# Mutating a minibinder against a Campylobacter DUF1018 domain-containing protein

The starting design was a 69-residue helical minibinder that rested its first and third helices against a DUF1018 domain-containing protein from Campylobacter.

Target sequence, possibly one domain of the protein: MTKSQEIYRKKLLAMIHLHPFHKHAVQEGAWDVFLQSWGVGSCAELNVKELVNVLAVMDGKAAPRRFEDAATAPQVFAIRNAWQRVAVNVSETALLAFVGRIIKQPCTDVSKLSKKQASWVIAALRKMREAR

Starting binder: SREEKMLIASVLGQAFRAVMDPGGIPSPKIDRLLAALARTDSLREASRLIREAAREFKRLLREARRRAQ

Here is the predicted structure of the unmutated complex.
């Protein structure tokens, strides 16, 4: 990150913390819940694009946007393809049960996984194939 | 201002739904609180509903984090 981008990032953080939305959300105990829209506990974990989105959401001009949150189409394809090669029961129900065990929460659709969750599932499927 | 606070309540409600809906952490209690938030014109009630929803969400998030460890 360049020095100019670092200065801009610091300005964005200042704008966020001085915004009336921030004051009210902290008063309501909802600021950390608001940040969960981006999967973080602090604005310090966000990049410049995400911080711009935070400000736009605070102004009521945009919805929260997870720039790298959702699993990519290649990740979803990799999960489904690997499942068909290693599973005894290849049904969608069996796949979702397996995925739910890996991510430690119910899964109703593989396409709704996060990139991180999808990578965990892909790694688990790879280990299953290698153990065969 | 009242209008500003109601906008903030609306934005927080949308943020709660964005976190809860993608196959994540279902909660009938939070769903009821958010439905009431959408209906209310009272700042006092909106503030109470947001605080209650935030408290319950934090409880669910801590529980989910423990299970992931």
């Amino acid at each position: 990150m360049t020095k100019s981008q670092e200065i801009y990032r610091k300005k964005l953080l200042a704008m966020i913390h001085l915004h009336p939305f921030h004051k009210h959300a902290v008063q309501e105990g909802a600021w950390d819940v608001f940040l969960q829209s981006w999967g973080v506990g602090s604005c310090a974990e966000l990049n410049v694009k995400e911080l711009v989105n935070v400000l736009a959401v605070m102004d009521g001009k945009a919805a929260p946007r997870r720039f790298e949150d959702a699993a990519t189409a290649p990740q979803v394809f990799a999960i489904r393809n690997a499942w068909q090669r290693v599973a005894v029961n290849v049904s969608e129900t069996a796949l979702l049960a397996f995925v739910g065990r890996i991510i430690k929460q119910p899964c109703t659709d593989v396409s709704k996984l996060s990139k991180k969750q999808a990578s965990w599932v892909i790694a688990a499927l790879r280990k299953m194939r290698e153990a065969r | 201002s009242r209008e500003e606070k109601m906008l903030i309540a609306s934005v927080l409600g949308q943020a709660f739904r964005a976190v809860m809906d993608p196959g994540g952490i279902p909660s009938p209690k939070i769903d009821r609180l958010l439905a009431a938030l959408a209906r209310t014109d009272s700042l006092r009630e909106a503030s109470r509903l947001i605080r209650e929803a935030a408290r319950e969400f934090k409880r669910l998030l801590r529980e989910a984090r423990r299970r992931a460890q």

Binder helix 1 laid I8, V11, L12, A15 and F16 across a hydrophobic patch formed by target F21, A30, V33, F34 and V57. Helix 3 made more polar contacts, including salt bridges from R51 to target E28 and from K58 to target D32.

Nothing was measured at the bench: all structures and outcomes were computed predictions. Each mutant was built on, and compared with, the best design so far, called the incumbent. Mutations are always in the binder, and target residues are labelled as such.

## Mutant 1: G13->A

G13, in helix 1, had no consistent contact with the target. With alanine there, the design ranked about level with the start, which remained the incumbent. A13 found no partner either. Alanine generally suits a helix better than glycine does, but no such benefit showed here.

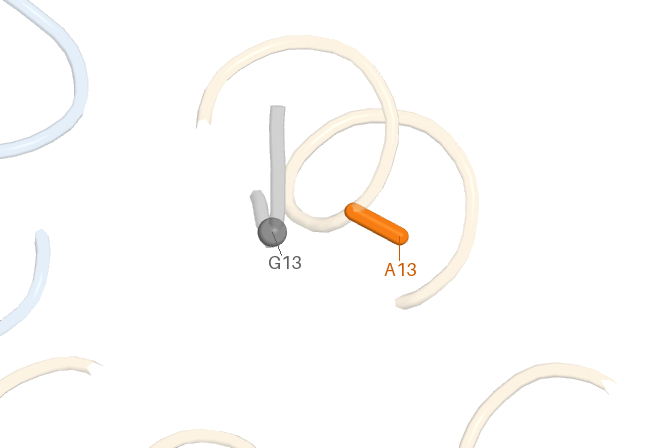
G13->A, with the old residue in gray and the new in orange; target residues, blue in close-ups, are too distant to appear here. Throughout, dashed lines are the polar contacts of just the one model drawn; the discussion ignores those that don't recur across predictions.

## Mutant 2: V11->I

V11 sat on the contact face of helix 1, against target F21 and V57. The isoleucine mutant scored far above the start and became the incumbent. I11 touched the same residues, but the binder shifted on the target. The extra carbon probably filled this hydrophobic site more completely and let the helix settle differently.

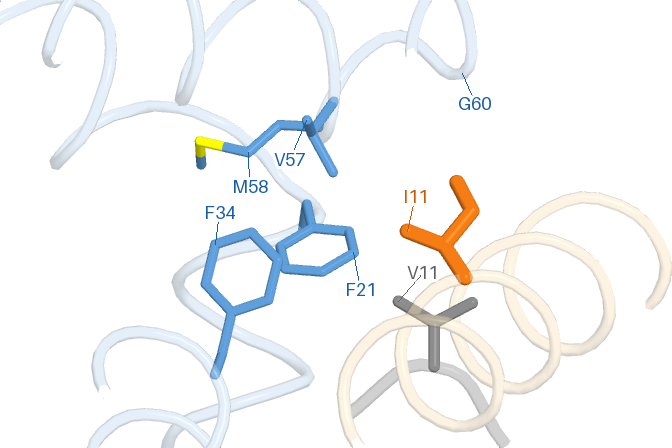
V11->I beside target F21, F34, V57, M58 and G60.

## Mutant 3: P22->R

P22, near the end of helix 1, made no lasting contact. The modelled interaction got stronger with arginine, and the mutation was carried forward. R22 hydrogen-bonded to the backbone of target S37. Elsewhere, binder Q14 met target P64, while binder R51 lost a hydrogen bond to the backbone of target Q27. The gain may have come from the new contacts, from removing a proline that constrained the helix, or from both.

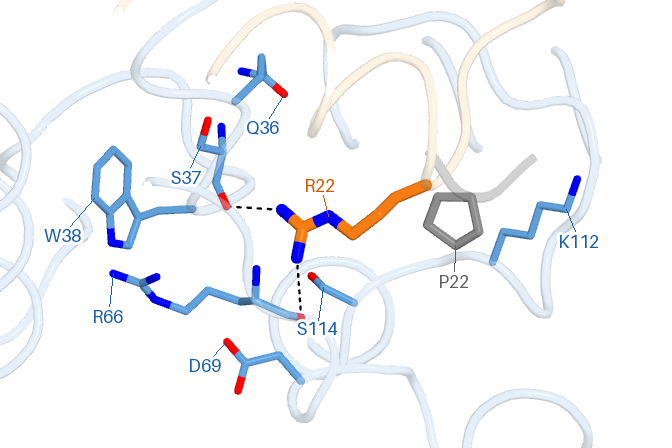
P22->R near target Q36, S37, W38, R66 and D69, with the old binder overlaid on the new pose.

## Mutant 4: R22->Q and A64->W

R22 had been bonded to the backbone of target S37, whereas A64 in helix 3 had no regular partner. The double mutant ranked about the same, so the incumbent stayed. Q22 leaned on target R66, W64 spread over target G100, K104, Q105 and P106, and binder F16 lost touch with target A30. A gain at one position could have cancelled a loss at the other, or both mutations could have been neutral.

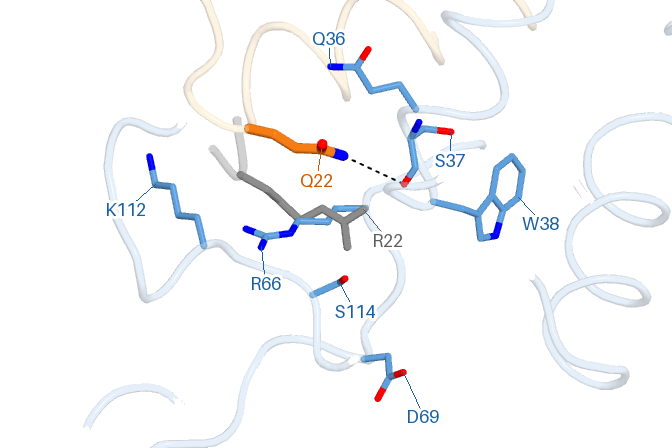
R22->Q with nearby target Q36, S37, W38, R66 and D69.

## Mutant 5: V19->A

V19 in helix 1 rested against target Q36 and S37. The alanine version ranked higher and took over as incumbent. A19 touched only target Q36, but binder R22 now reached target W38, and binder R51 recovered its bond to the backbone of target Q27. A smaller side chain plausibly let its neighbours seat better against this polar stretch.

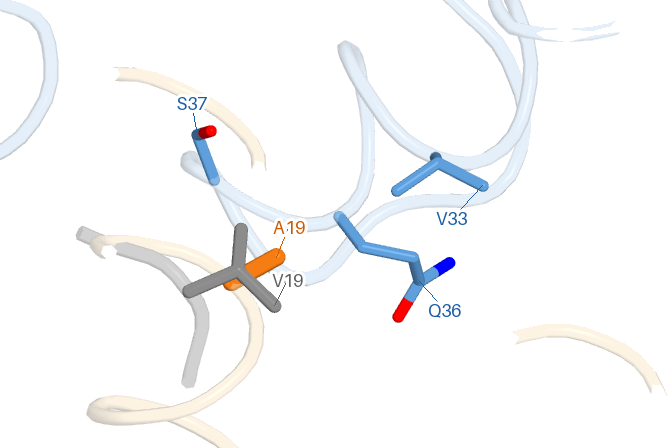
V19->A facing target V33, Q36 and S37, with the old binder overlaid on the new pose.

## Mutant 6: I11->V

This mutation returned I11, which lay against target F21 and V57, to its starting identity. It scored below the incumbent and was dropped. Valine kept both partners, so the difference probably lay in how snugly the site was filled. The preference for isoleucine had survived the changes at positions 19 and 22.

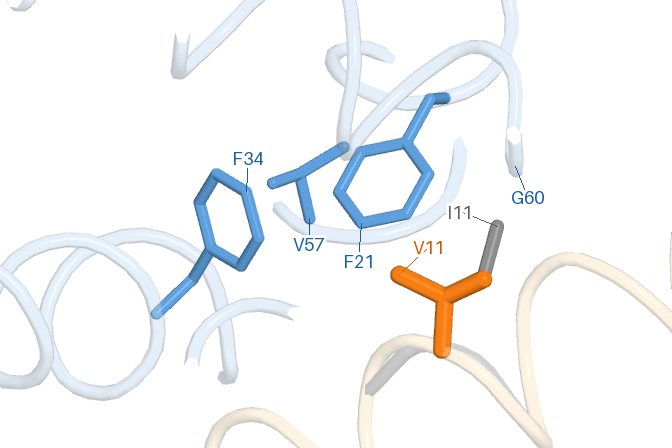
I11->V among target F21, F34, V57 and G60, with the old binder overlaid on the new pose.

## Mutant 7: I11->L

Next, the same isoleucine, touching target F21 and V57, was exchanged for its isomer. The modelled interaction got weaker, and I11 stayed. L11 held on to target F21 but no longer reached target V57. Leucine has the same volume but branches one carbon farther from the backbone. Taken with the valine results, this suggested that both size and shape mattered.

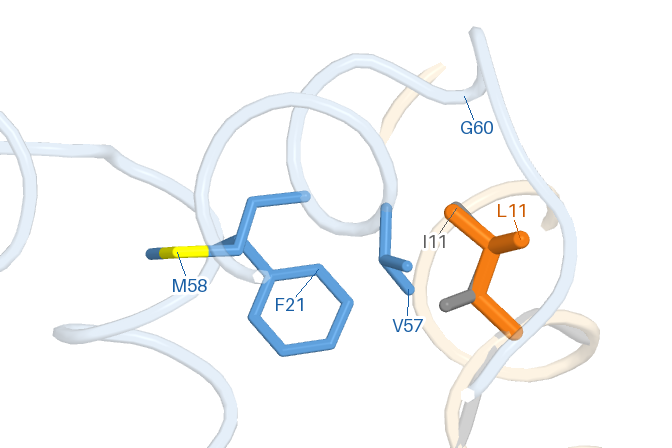
I11->L among target F21, V57, M58 and G60, with the old binder overlaid on the new pose.

## Mutant 8: F57->W

F57 in helix 3 covered target V33 and Q36. Tryptophan ranked lower and was not kept. W57 contacted only target V33, and binder F16 came away from target A30, although binder D21 picked up target F67. The larger ring may have fitted poorly where the two binder helices met the target.

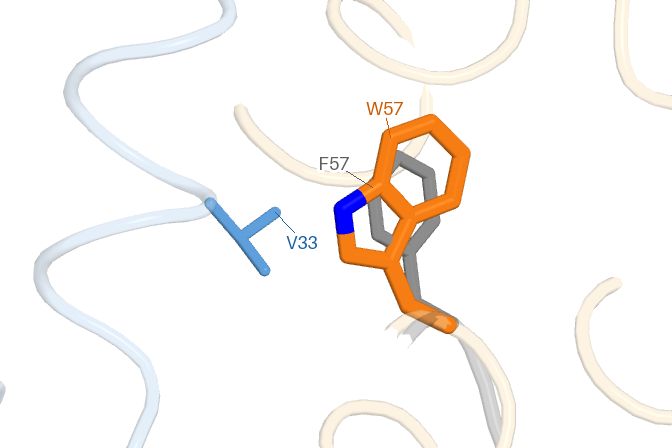
F57->W next to target V33, with the old binder overlaid on the new pose.

## Mutant 9: D21->E

D21, late in helix 1, had no settled contact with the target. Lengthening it to glutamate left the ranking essentially unchanged, and aspartate was retained. E21 did form a salt bridge with target R66. Exposed charge pairs often return little more than they cost in lost hydration and flexibility, which may have been the case here.

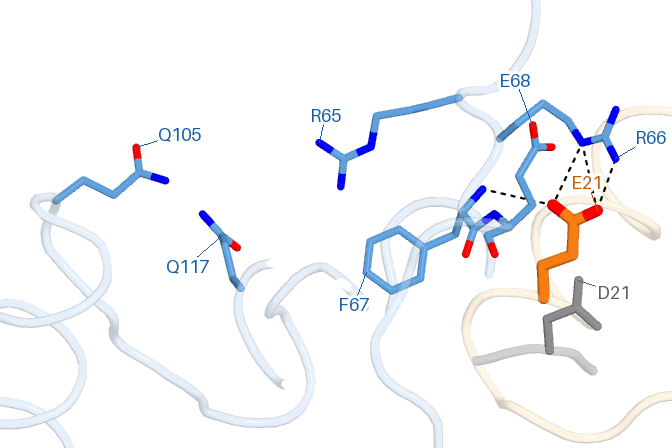
D21->E near target R65, R66, F67 and E68.

## Mutant 10: A54->E

A54 in helix 3 pointed its methyl group at target A30. The glutamate mutant scored far below the incumbent and was discarded. The binder shifted, and E54 only grazed target G29 and V33. Binder F16 lost target A30, and binder K58 lost its hydrogen bond to the backbone of target G29. There was probably too little room for a long side chain, and a negative charge near target E28 and D32 may have added to the problem.

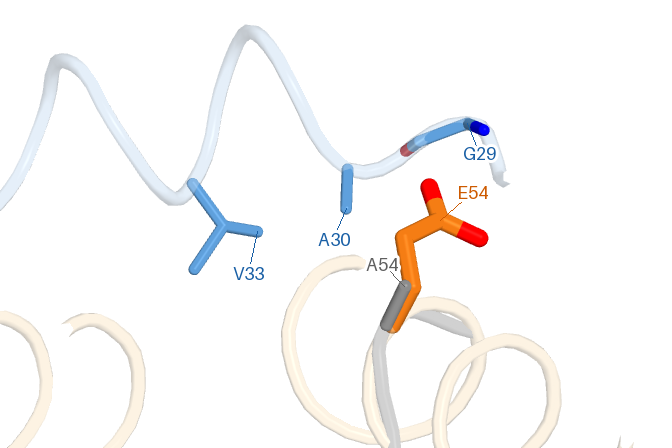
A54->E opposite target G29, A30 and V33, with the old binder overlaid on the new pose.

## Mutant 11: K5->Q and A54->W

K5, early in helix 1, lay against target H24, and A54 against target A30. Mutating both made the modelled interaction far weaker, so neither change was kept. The binder could no longer be placed reliably, leaving no new contacts to interpret. Crowding at position 54 would agree with the glutamate result, but K5->Q was never tested alone and may have contributed.

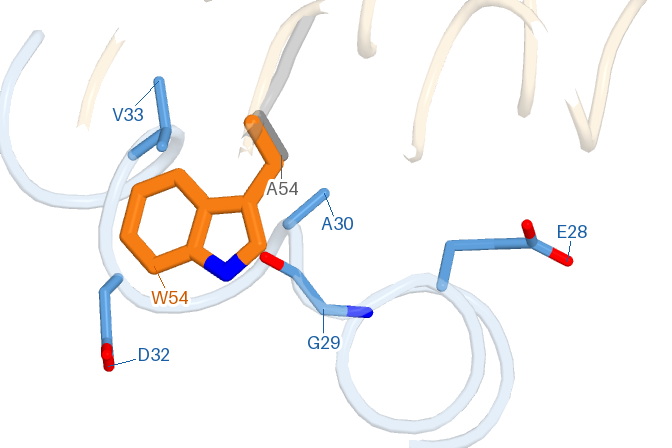
A54->W near target E28, G29, A30, D32 and V33, with the mutant overlaid on the earlier design's pose.

## Mutant 12: R22->K and I50->P

In the incumbent, R22 contacted target S37 and W38, bonded to the backbone of the former, and formed a salt bridge with target D69. I50 in helix 3 rested on target E28. This pair of mutations ranked far lower and was set aside.

K22 still touched target S37 but sat close to the like charge of target R66, and P50 made no consistent contact. Binder L12 lost target A25, and binder Q14 and A15 lost target P64, while I11 gained target G60. Proline within a helix was a natural suspect, because it cannot donate a backbone hydrogen bond, but its effect could not be separated from the lysine's.

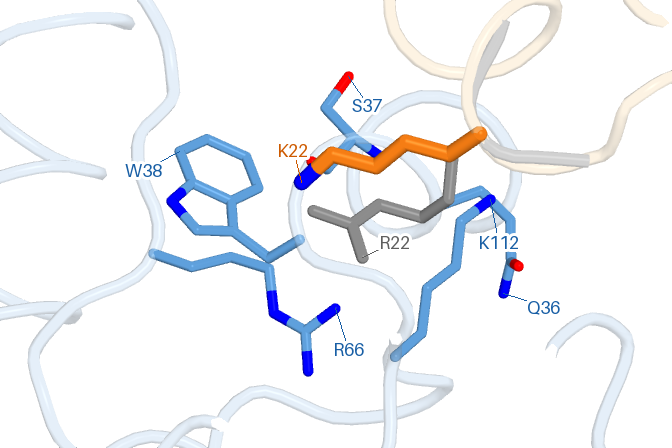
R22->K near target Q36, S37, W38, R66 and K112, with the old binder overlaid on the new pose.

## Mutant 13: R22->H and R51->K

R22 engaged target S37, W38 and D69. R51, in helix 3, lay along target E28, paired with its charge and bonded to the backbone of target Q27. Replacing both arginines made no clear difference, and the incumbent stood. H22 merely brushed target Q36, S37, W38, R65 and F67, while K51 kept only the packing against target E28. The contacts did not explain why losing those polar bonds cost so little.

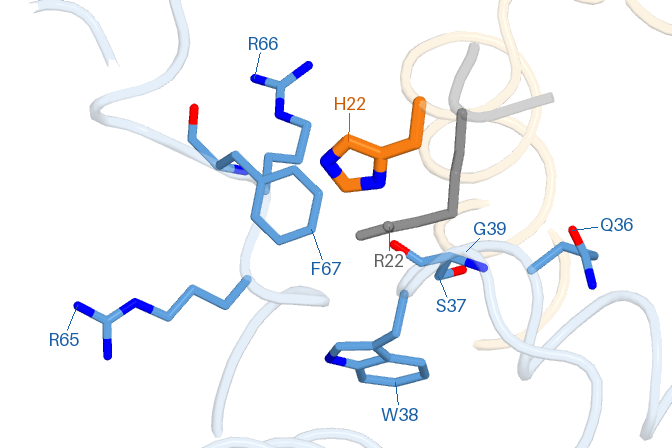
R22->H surrounded by target Q36, S37, W38, G39, R65, R66 and F67.

## Mutant 14: R51->Y

Here R51, the partner of target Q27 and E28, was changed alone. Tyrosine scored below the incumbent, so arginine remained. Y51 made only glancing contact with target E28. Since lysine had been tolerated in the previous pair, the site seemed to favor a long, flexible, positive side chain beside that glutamate.

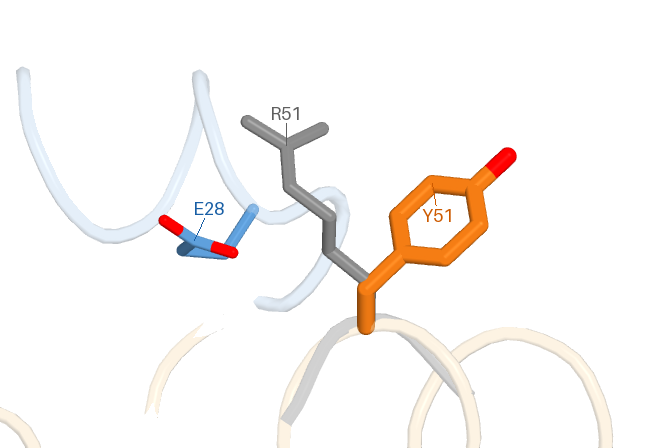
R51->Y beside target E28, with the old binder overlaid on the new pose.

## Mutant 15: I50->Q

I50 presented a nonpolar surface to target E28. With glutamine in its place, the design ranked lower and was not carried forward. Q50 kept that contact and even added a hydrogen bond to target H24, so the contacts alone did not account for the drop. Perhaps partly burying a polar amide cost more than the bond repaid.

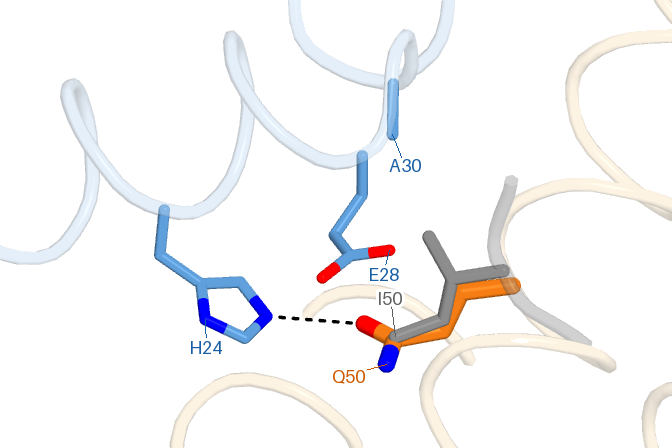
I50->Q with target H24, E28 and A30.

## Mutant 16: F16->I and G23->F

F16 in helix 1 touched target A30 and V33, while G23, at the end of that helix, had no stable partner. Together the mutations strengthened the modelled interaction, and both passed into the new incumbent. I16 kept only target V33. F23 lay against target Q36 and made a backbone hydrogen bond with target T108, and binder R65 reached target P106. The wider footprint may have helped, as might reduced bulk at position 16, but neither mutation was tested separately.

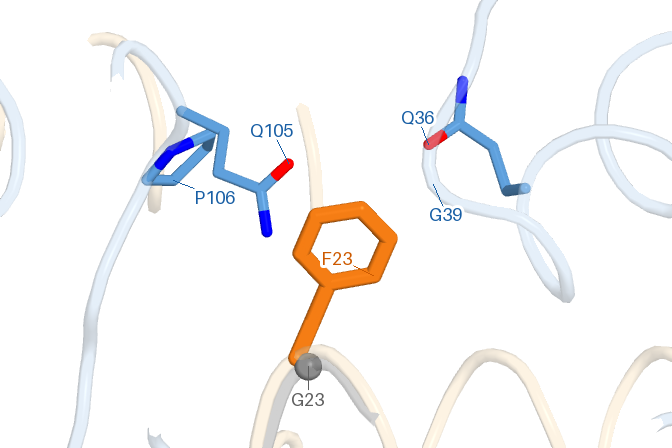
G23->F near target Q36, G39, Q105 and P106, with the old binder overlaid on the new pose.

## Mutant 17: K58->R

K58 in helix 3 lay across target D32 and V33, with a salt bridge to the aspartate and a hydrogen bond to the backbone of target G29. Arginine scored about even, leaving lysine in place. R58 preserved both polar interactions without the packing, which suggested that either positive side chain could serve.

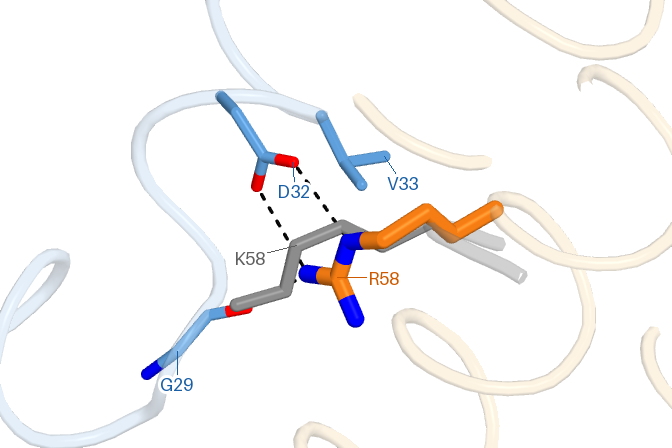
K58->R beside target G29, D32 and V33.

## The final design

Mutant 16 was the best overall: SREEKMLIASILGQAIRAAMDRFGIPSPKIDRLLAALARTDSLREASRLIREAAREFKRLLREARRRAQ

It carried V11->I, F16->I, V19->A, P22->R and G23->F. It ranked far higher than the start, and its interface was predicted with confidence.

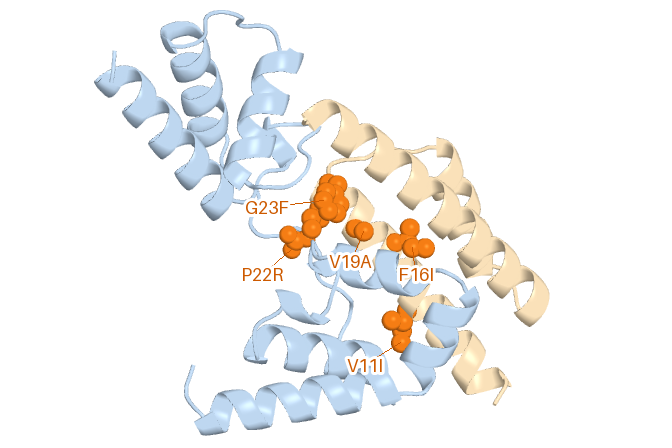
The final complex, with the target in pale blue, the binder in pale orange and the side chains that differ from the start as orange spheres.

## What this target wants from a binder

The predictions favored a hydrophobic face on helix 1, with I8, I11, L12, A15 and I16 covering the patch around target F21, A30, V33 and F34. Position 11 did best with isoleucine, ahead of both valine and leucine. Near target Q36 and S37, alanine was preferred to valine at 19 and arginine to proline at 22, although glutamine and histidine were tolerated at 22 in double mutants. I16 and F23 were supported only as a pair.

On helix 3, the predictions favored nonpolar isoleucine at 50, a small alanine at 54 and phenylalanine at 57, with flexible positive side chains at 51 and 58 facing target E28 and D32. The things to avoid were bulk or negative charge at 54, glutamine and probably proline at 50, tyrosine at 51 and tryptophan at 57. An added hydrogen bond or salt bridge did not reliably raise the ranking, so a close side-chain fit appeared to be the better guide to predicted binding.